Q: The target is the ribonuclease P protein component from Actinomycetes: MLDHGQRIHRSADFGAAIRRGRRVSRGGLVMHVQERIGRSEPTRCGFVVSKSVGGSVVRHRVTRQLRHLCHDHYASFAPGSIVVVRALPSAATHSFSQLSANFESILEKFRNGRPRGN

The starting minibinder is: SVEYYRRRLRRLYRRYRAKGVDNEEAENKAGRFAFYLDFAEQKDEVDEEEMEEMLEEFKRAAGLI

Predicted starting complex, target first:
């Protein structure tokens, strides 16, 4: 699981990643990554699952699933990154396998993003 | 409040849509602000300076200022 040092604690870090980070979406997930070159700090992850996704039980489940996926793929992020993952309503109806596949597809796009130049 | 800014974004977005011009930058700014509003609601925190900056960025991209 993500430990204290792997979680975003500052609202400003969330805001910066949302406003200025690279954005990739797939299958009901949106990921914003702000890379902070030259930073020795650990990568930090945060999650946004709005009320439009469902009731509190559904939102808690989706958040747990995304937290697990961020943990499993933690090494994929450049050191010092701020990663914010947002669930859209369709994520509530996806299996964990589907969420995992979409999460991995997003990561692949980030790794290959330099050739696209955006 | 978060709801105050959500209503402001909604009004401005309707004005932008009424112009009948699709603008990728404006859509991107609106989407990021909507996302930021969801984040602010989840944390129950309002940073008014950040909210106003994001609204201005949208307005500029949308040709509303």
């Amino acid at each position: 699981m993500l430990d204290h040092g792997q979680r975003i604690h500052r609202s400003a870090d969330f805001g910066a990643a949302i406003r200025r980070g690279r954005r990739v979406s797939r299958g009901g997930l949106v990921m914003h990554v702000q890379e902070r070159i030259g930073r020795s700090e650990p990568t930090r992850c945060g999650f946004v699952v709005s009320k439009s996704v469902g009731g509190s039980v559904v939102r808690h489940r989706v958040t747990r699933q995304l937290r697990h996926l961020c943990h499993d793929h933690y090494a994929s992020f450049a050191p010092g990154s701020i990663v914010v993952v947002r669930a859209l309503p369709s994520a509530a109806t996806h299996s964990f396998s589907q969420l995992s596949a979409n999460f991995e597809s997003i990561l692949e796009k980030f790794r290959n993003g330099r050739p696209r130049g955006n | 409040s978060v709801e105050y800014y959500r209503r402001r974004l909604r009004r401005l977005y309707r004005r932008y849509r009424a112009k009948g011009v699709d603008n990728e930058e404006a859509e991107n700014k609106a989407g990021r602000f909507a996302f930021y509003l969801d984040f602010a609601e989840q944390k129950d925190e309002v940073d008014e300076e950040e909210m106003e900056e994001m609204l201005e960025e949208f307005k500029r991209a949308a040709g509303l200022i």

A: All structures and binding outcomes here are computational estimates, and none has been measured.

Q: In the binder's second helix, Phe39 rests against the target's Ser11, Phe14, Ile18 and Val48. What does F39M do?

A: Predicted binding is improved, and this variant becomes the working design. Met39 keeps the contacts with Phe14, Ile18 and Val48 but gives up Ser11. A flexible chain may settle into this hydrophobic patch more easily than a rigid ring.

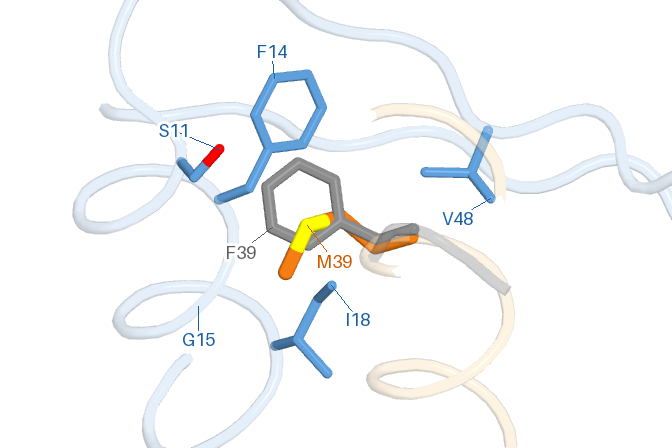
F39M beside the target's Ser11, Phe14, Ile18 and Val48, with the old side chain gray, the new one orange and target residues blue. Here and below, any dashes link polar atoms that lie close in one sampled model; the text follows the consensus of the predictions, so the two can differ.

Q: Earlier in that helix, Asn28 only grazes the target's Arg23. How does N28D fare?

A: It scores above the working design and is carried forward. Asp28 forms a salt bridge with Arg23. The side chain stays about the same size, so the gain probably comes from placing a negative charge near the arginine.

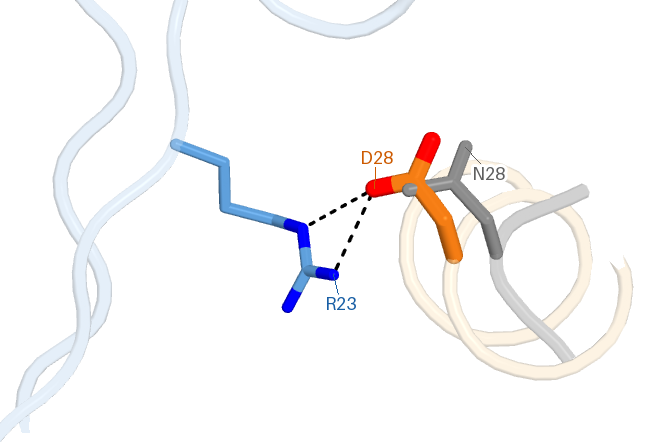
N28D with the target's Arg23.

Q: Gln42, also in the second helix, hydrogen-bonds to the backbone of the target's Phe47 and Val49. What about Q42L?

A: The variant is predicted to bind far worse, so glutamine stays. The complex is too uncertain for new contacts to be described. Leucine cannot make the amide's hydrogen bonds, but that may not be the whole explanation, since its shape could also fit poorly against this edge of the target.

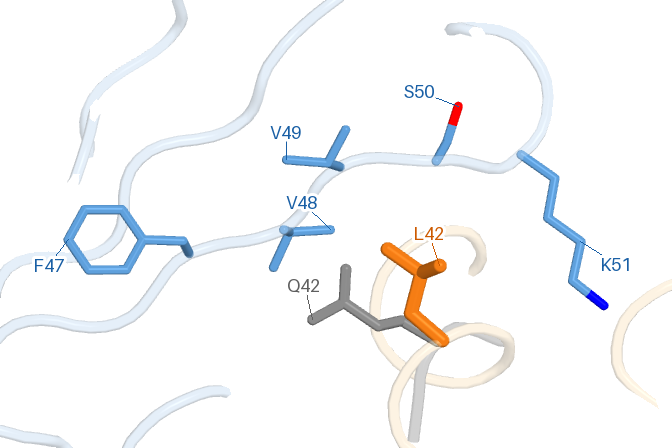
Q42L laid onto the earlier design's pose, beside target residues Phe47 through Lys51.

Q: The binder's Met39 now lies against the target's Phe14, Ile18 and Val48. What happens with M39L?

A: Predicted binding is sharply reduced, and methionine is retained. Leu39 touches the same residues, so the contacts do not explain the drop. Possibly its shorter, forked side chain fills the space less well than methionine or phenylalanine.

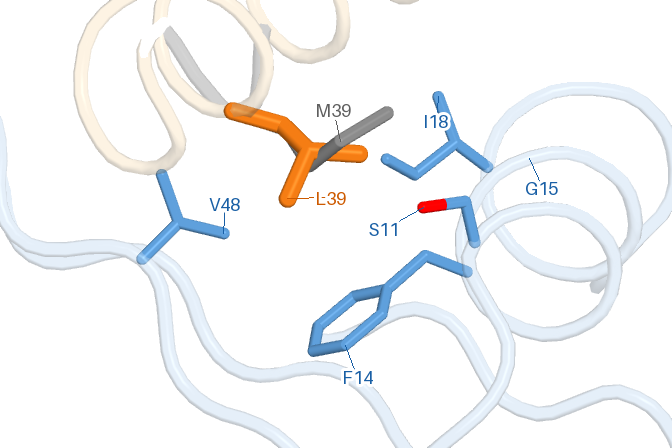
M39L among the target's Ser11, Phe14, Ile18 and Val48.

Q: Phe35, in the second helix, sits against the target's Ile18, Val30, His32, Val48, Val84 and Arg86. What is the effect of F35D?

A: This is a far better predicted binder, and it takes over as the working design. Asp35 forms salt bridges with Arg23 and Arg86 and a hydrogen bond with His32, lying close against the latter two. These polar partners apparently reward a carboxylate more than the hydrophobic ones rewarded the ring.

The surroundings shift too. The binder's Asp38 gains a hydrogen bond to the target's Ser50, while Asp28 loses its salt bridge to Arg23. The binder's Arg32 leaves the target's His32 and rests along Arg23, without the close approach of positive charges it had before.

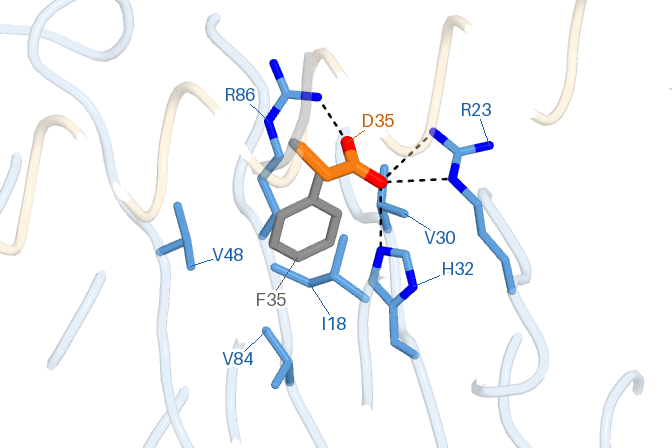
F35D with the target's Ile18, Arg23, Val30, His32, Val48, Val84 and Arg86.

Q: Further along the helix, Lys43 leans on the target's Ser11 and Phe14. Does K43N make a difference?

A: Predicted binding is essentially unchanged, and the working design keeps lysine. The shorter Asn43 only brushes those residues, which suggests that this contact contributes little.

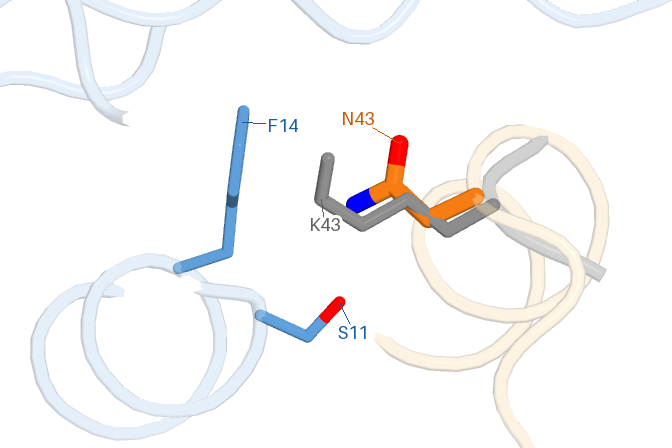
K43N next to the target's Ser11 and Phe14.

Q: Arg17, in the binder's first helix, has no lasting contact with the target. What comes of R17K?

A: It scores level with the working design and is not adopted. Lys17 makes no lasting contact either, and exchanging one positive side chain for another away from the interface probably alters little.

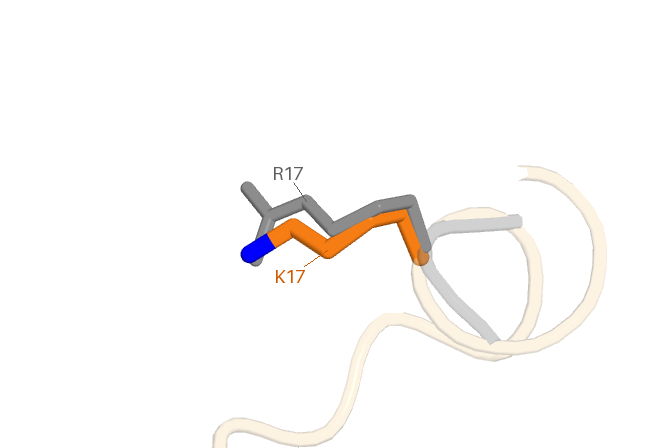
R17K, with no target residue near enough to be drawn.

Q: Ala34, within the second helix, lightly touches the target's Arg86. How does A34P compare?

A: It is predicted to be damaging, so alanine remains. Pro34 has the same faint contact, and the binder's Tyr36 gains contacts with the target's Ile18 and Arg19. Proline lacks the backbone NH that a helix uses for hydrogen bonding, so it may distort the segment that carries Asp35.

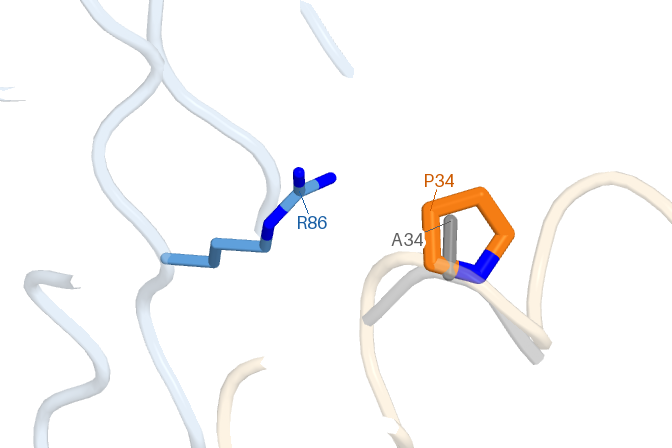
A34P near the target's Arg86.

Q: The binder's Arg32, in the same helix, hydrogen-bonds to the backbone of the target's Ile18, Arg19 and Gly21, and lies along Arg19 and Arg23. What does R32I do?

A: The variant is a poorer predicted binder and is set aside. Ile32 contacts only Ile18, while the binder's Tyr36 picks up Arg19. Arginine can donate hydrogen bonds to the carbonyls exposed where a target helix ends, and losing those bonds is the likely cost.

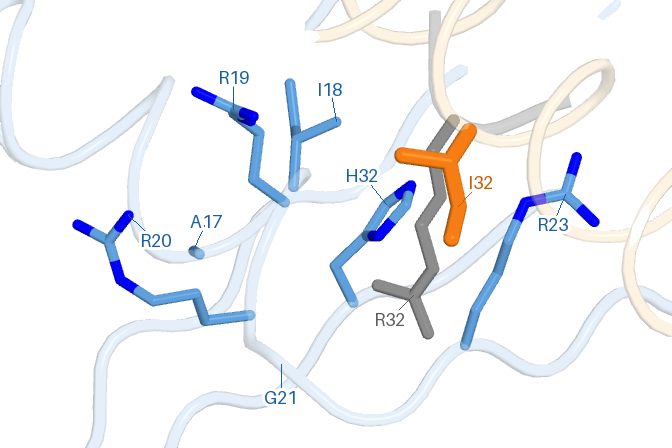
R32I beside the target's Ala17 through Gly21, Arg23 and His32.

Q: Back in the first helix, Arg15 has no steady partner on the target. What about R15E?

A: The substitution is predicted to be tolerated, with no real gain, and is not kept. Glu15 also stays out of contact. Even a charge reversal seems to matter little this far from the target's arginines.

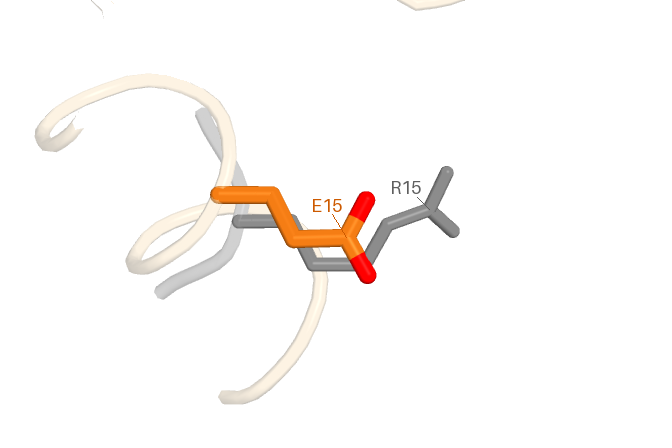
R15E, with no target residue within drawing range.

Q: R32V again replaces the binder arginine that bonds to the backbone of the target's Ile18, Arg19 and Gly21. How does it fare?

A: It scores below the working design, which keeps Arg32. As with isoleucine, Val32 touches just Ile18, and the binder's Tyr36 gains contact with Arg19. A small hydrophobic contact apparently cannot make up for the backbone hydrogen bonds.

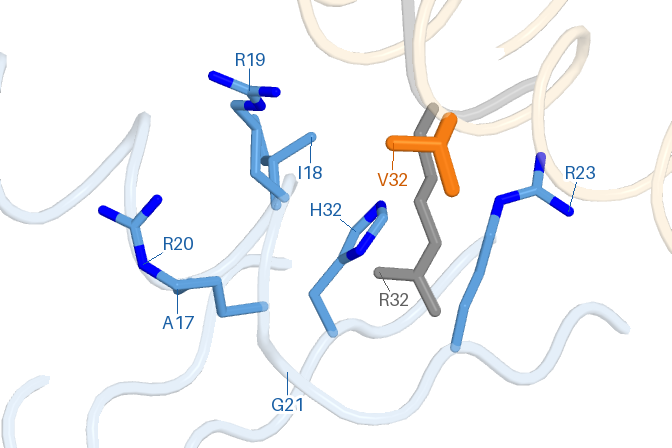
R32V with the target's Ala17 through Gly21, Arg23 and His32.

Q: And R32Y, which puts an aromatic ring in place of that arginine and its contacts around the target's Arg19?

A: Predicted binding is greatly reduced, and the variant is dropped. Tyr32 lies against the target's Ile18, Arg23 and His32, and the binder's Tyr36 meets Ile18 and Arg19. The backbone hydrogen bonds are again missing. The ring may also crowd Arg23 and His32, which are partners of the binder's Asp35.

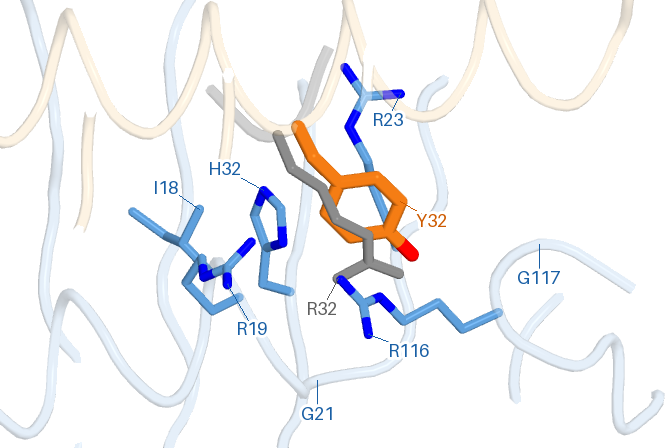
R32Y among the target's Ile18, Arg19, Gly21, Arg23 and His32.

Q: Its neighbor in the binder, Gly31, makes only glancing contact with the target's Arg23 and Arg86. What is predicted for G31S?

A: It scores about the same, so glycine stays. Ser31 just brushes Arg23. There seems to be room for a small side chain, but the hydroxyl finds no hydrogen-bonding partner on the target.

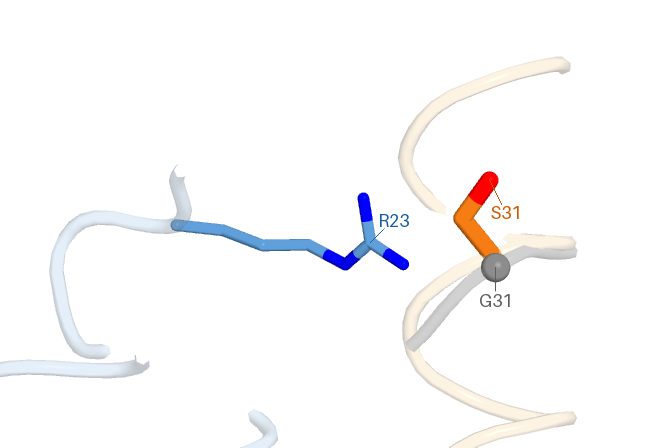
G31S near the target's Arg23.

Q: Tyr36, in the second helix, covers the target's Gly15. What happens with Y36A?

A: The variant is predicted to bind worse and is not carried forward. Ala36 has only a faint contact with Ile18. Elsewhere, the binder's Lys43 loses the target's Phe14 and Glu45 loses its hydrogen bond to Ser11, although Glu41 gains one to the backbone of Lys51. Glycine leaves room on a helix surface for a large ring, and removing that ring may let the binder shift.

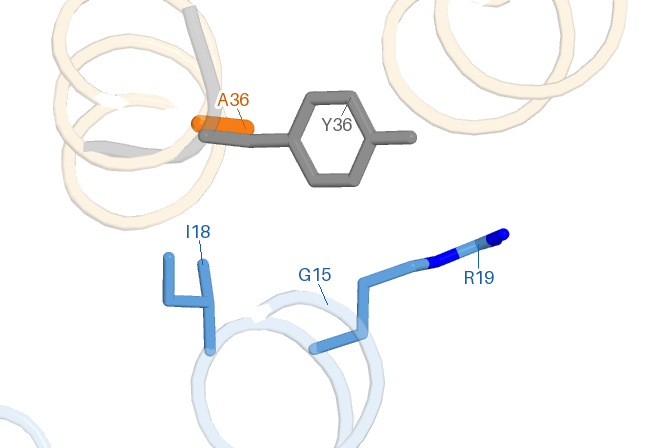
Y36A facing the target's Gly15, Ile18 and Arg19.

Q: Q42I returns to the binder glutamine that hydrogen-bonds to the backbone of the target's Phe47 and Val49. What is the outcome?

A: Predicted binding is about unchanged, and Gln42 is retained. Ile42 nestles against Val48, Val49 and Ser50, and the binder's Glu41 gains a hydrogen bond to the backbone of the target's Lys51. These contacts may offset the lost bonds, which therefore seem replaceable. Why leucine fares so much worse is unclear, though it branches at a different carbon.

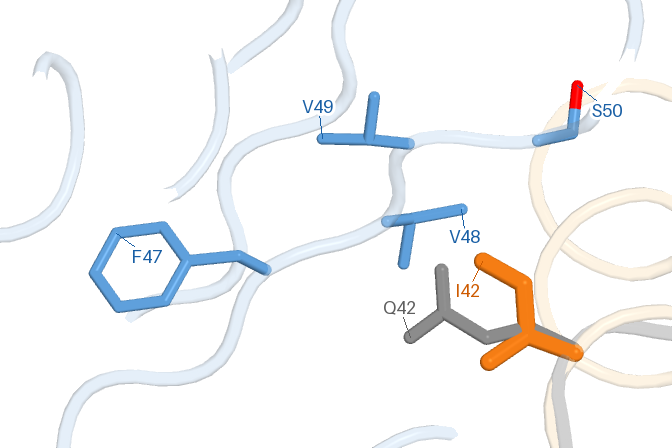
Q42I alongside target residues Phe47 through Ser50.

Q: Glu45, in the loop after the second helix, hydrogen-bonds to the target's Ser11. What does E45K bring?

A: It is predicted to be tolerated, and the working design stays as it is. Lys45 also bonds to Ser11. A serine hydroxyl can donate or accept a hydrogen bond, which may explain why either charge serves.

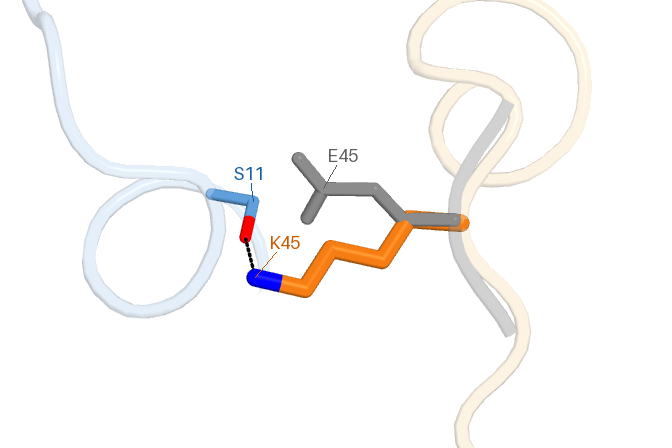
E45K with the target's Ser11.

Q: The binder's Asp28 now only grazes the target's Arg23. How does D28P do?

A: It is a poorer predicted binder, so aspartate is kept. Pro28 has no stable contact with the target. So faint a lost contact explains little, but the negative charge may still help at a distance, or proline may strain the helix.

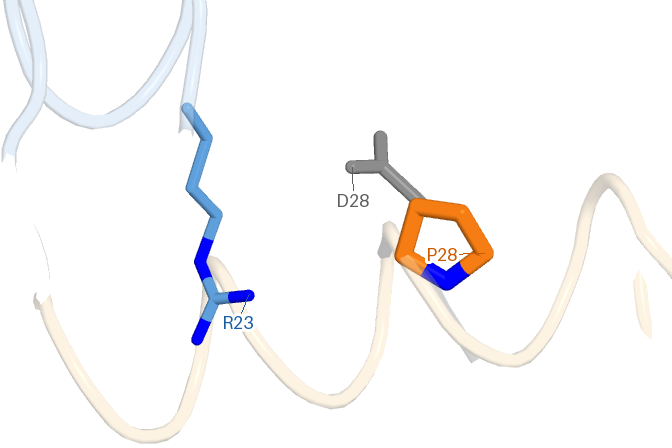
D28P near the target's Arg23.

Q: What about M39K, at the binder methionine that contacts the target's Phe14, Ile18 and Val48?

A: It scores far below the working design and is discarded. No reliable binding arrangement emerges. Lysine is long and flexible like methionine, but burying its charged tip in a hydrophobic patch would probably be costly.

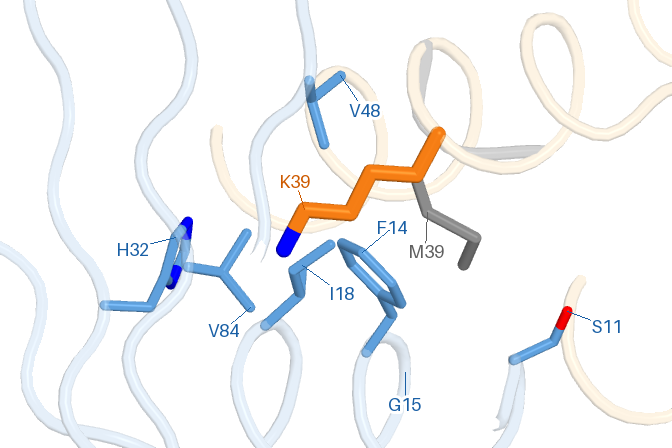
M39K laid onto the earlier design's pose, near the target's Phe14, Ile18 and Val48.

Q: R32L puts leucine where the binder's arginine bonds to the backbone of the target's Ile18, Arg19 and Gly21. What follows?

A: It is predicted to be severely damaging, and Arg32 stays. Leu32 only skims the target's Ile18, Arg23 and His32. The binder's Asp38 loses its hydrogen bond to Ser50, while Gln42 gains contact with Val48. Every replacement tried here forfeits the backbone bonds, and leucine seems to offer very little in return.

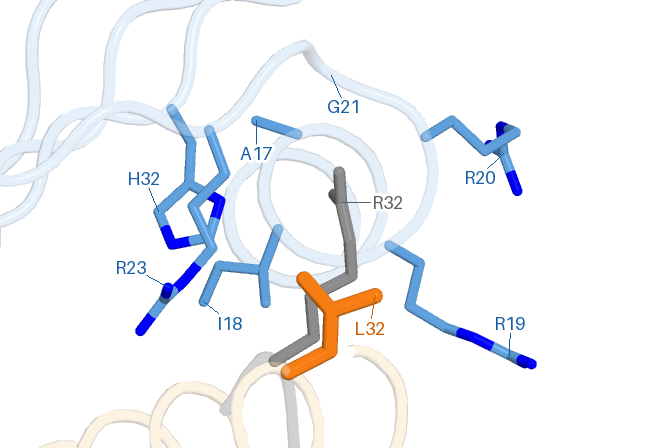
R32L beside the target's Ala17 through Gly21, Arg23 and His32.

Q: Which design is best overall?

A: The one with N28D+F35D+F39M, which is predicted to bind far better than the start and has a confidently modelled interface: SVEYYRRRLRRLYRRYRAKGVDNEEAEDKAGRFADYLDMAEQKDEVDEEEMEEMLEEFKRAAGLI

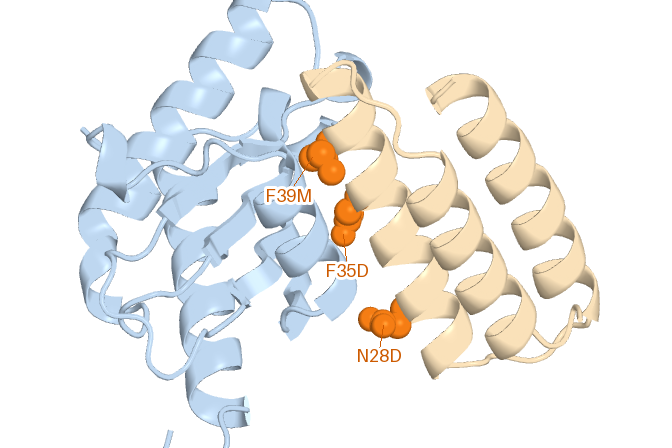
The whole final complex, with the target pale blue, the binder pale orange and the side chains that differ from the start as orange spheres.

Q: What does this target want from a binder?

A: The predictions favor a second helix that pairs charged side chains with a well-fitted hydrophobic one. Aspartate at binder position 35 engages the target's Arg23, His32 and Arg86, and aspartate is also preferred at 28. Position 32 favors arginine, reaching the backbone of Ile18, Arg19 and Gly21. Methionine suits position 39, against Phe14, Ile18 and Val48, and tyrosine at 36 covers Gly15. Position 42 accepts glutamine for backbone hydrogen bonds or isoleucine for close contact.

The binder's Asp38 also engages Ser50 and Arg86, and its third helix surrounds the target's Arg19 with Glu50, Glu53, Met54 and Glu57, though no variant tests these. Binder positions 15, 17, 31, 43 and 45 tolerate the substitutions tried.

The predictions argue against hydrophobic or aromatic replacements at 32, leucine or lysine at 39, leucine at 42, alanine at 36, and proline at 28 or 34.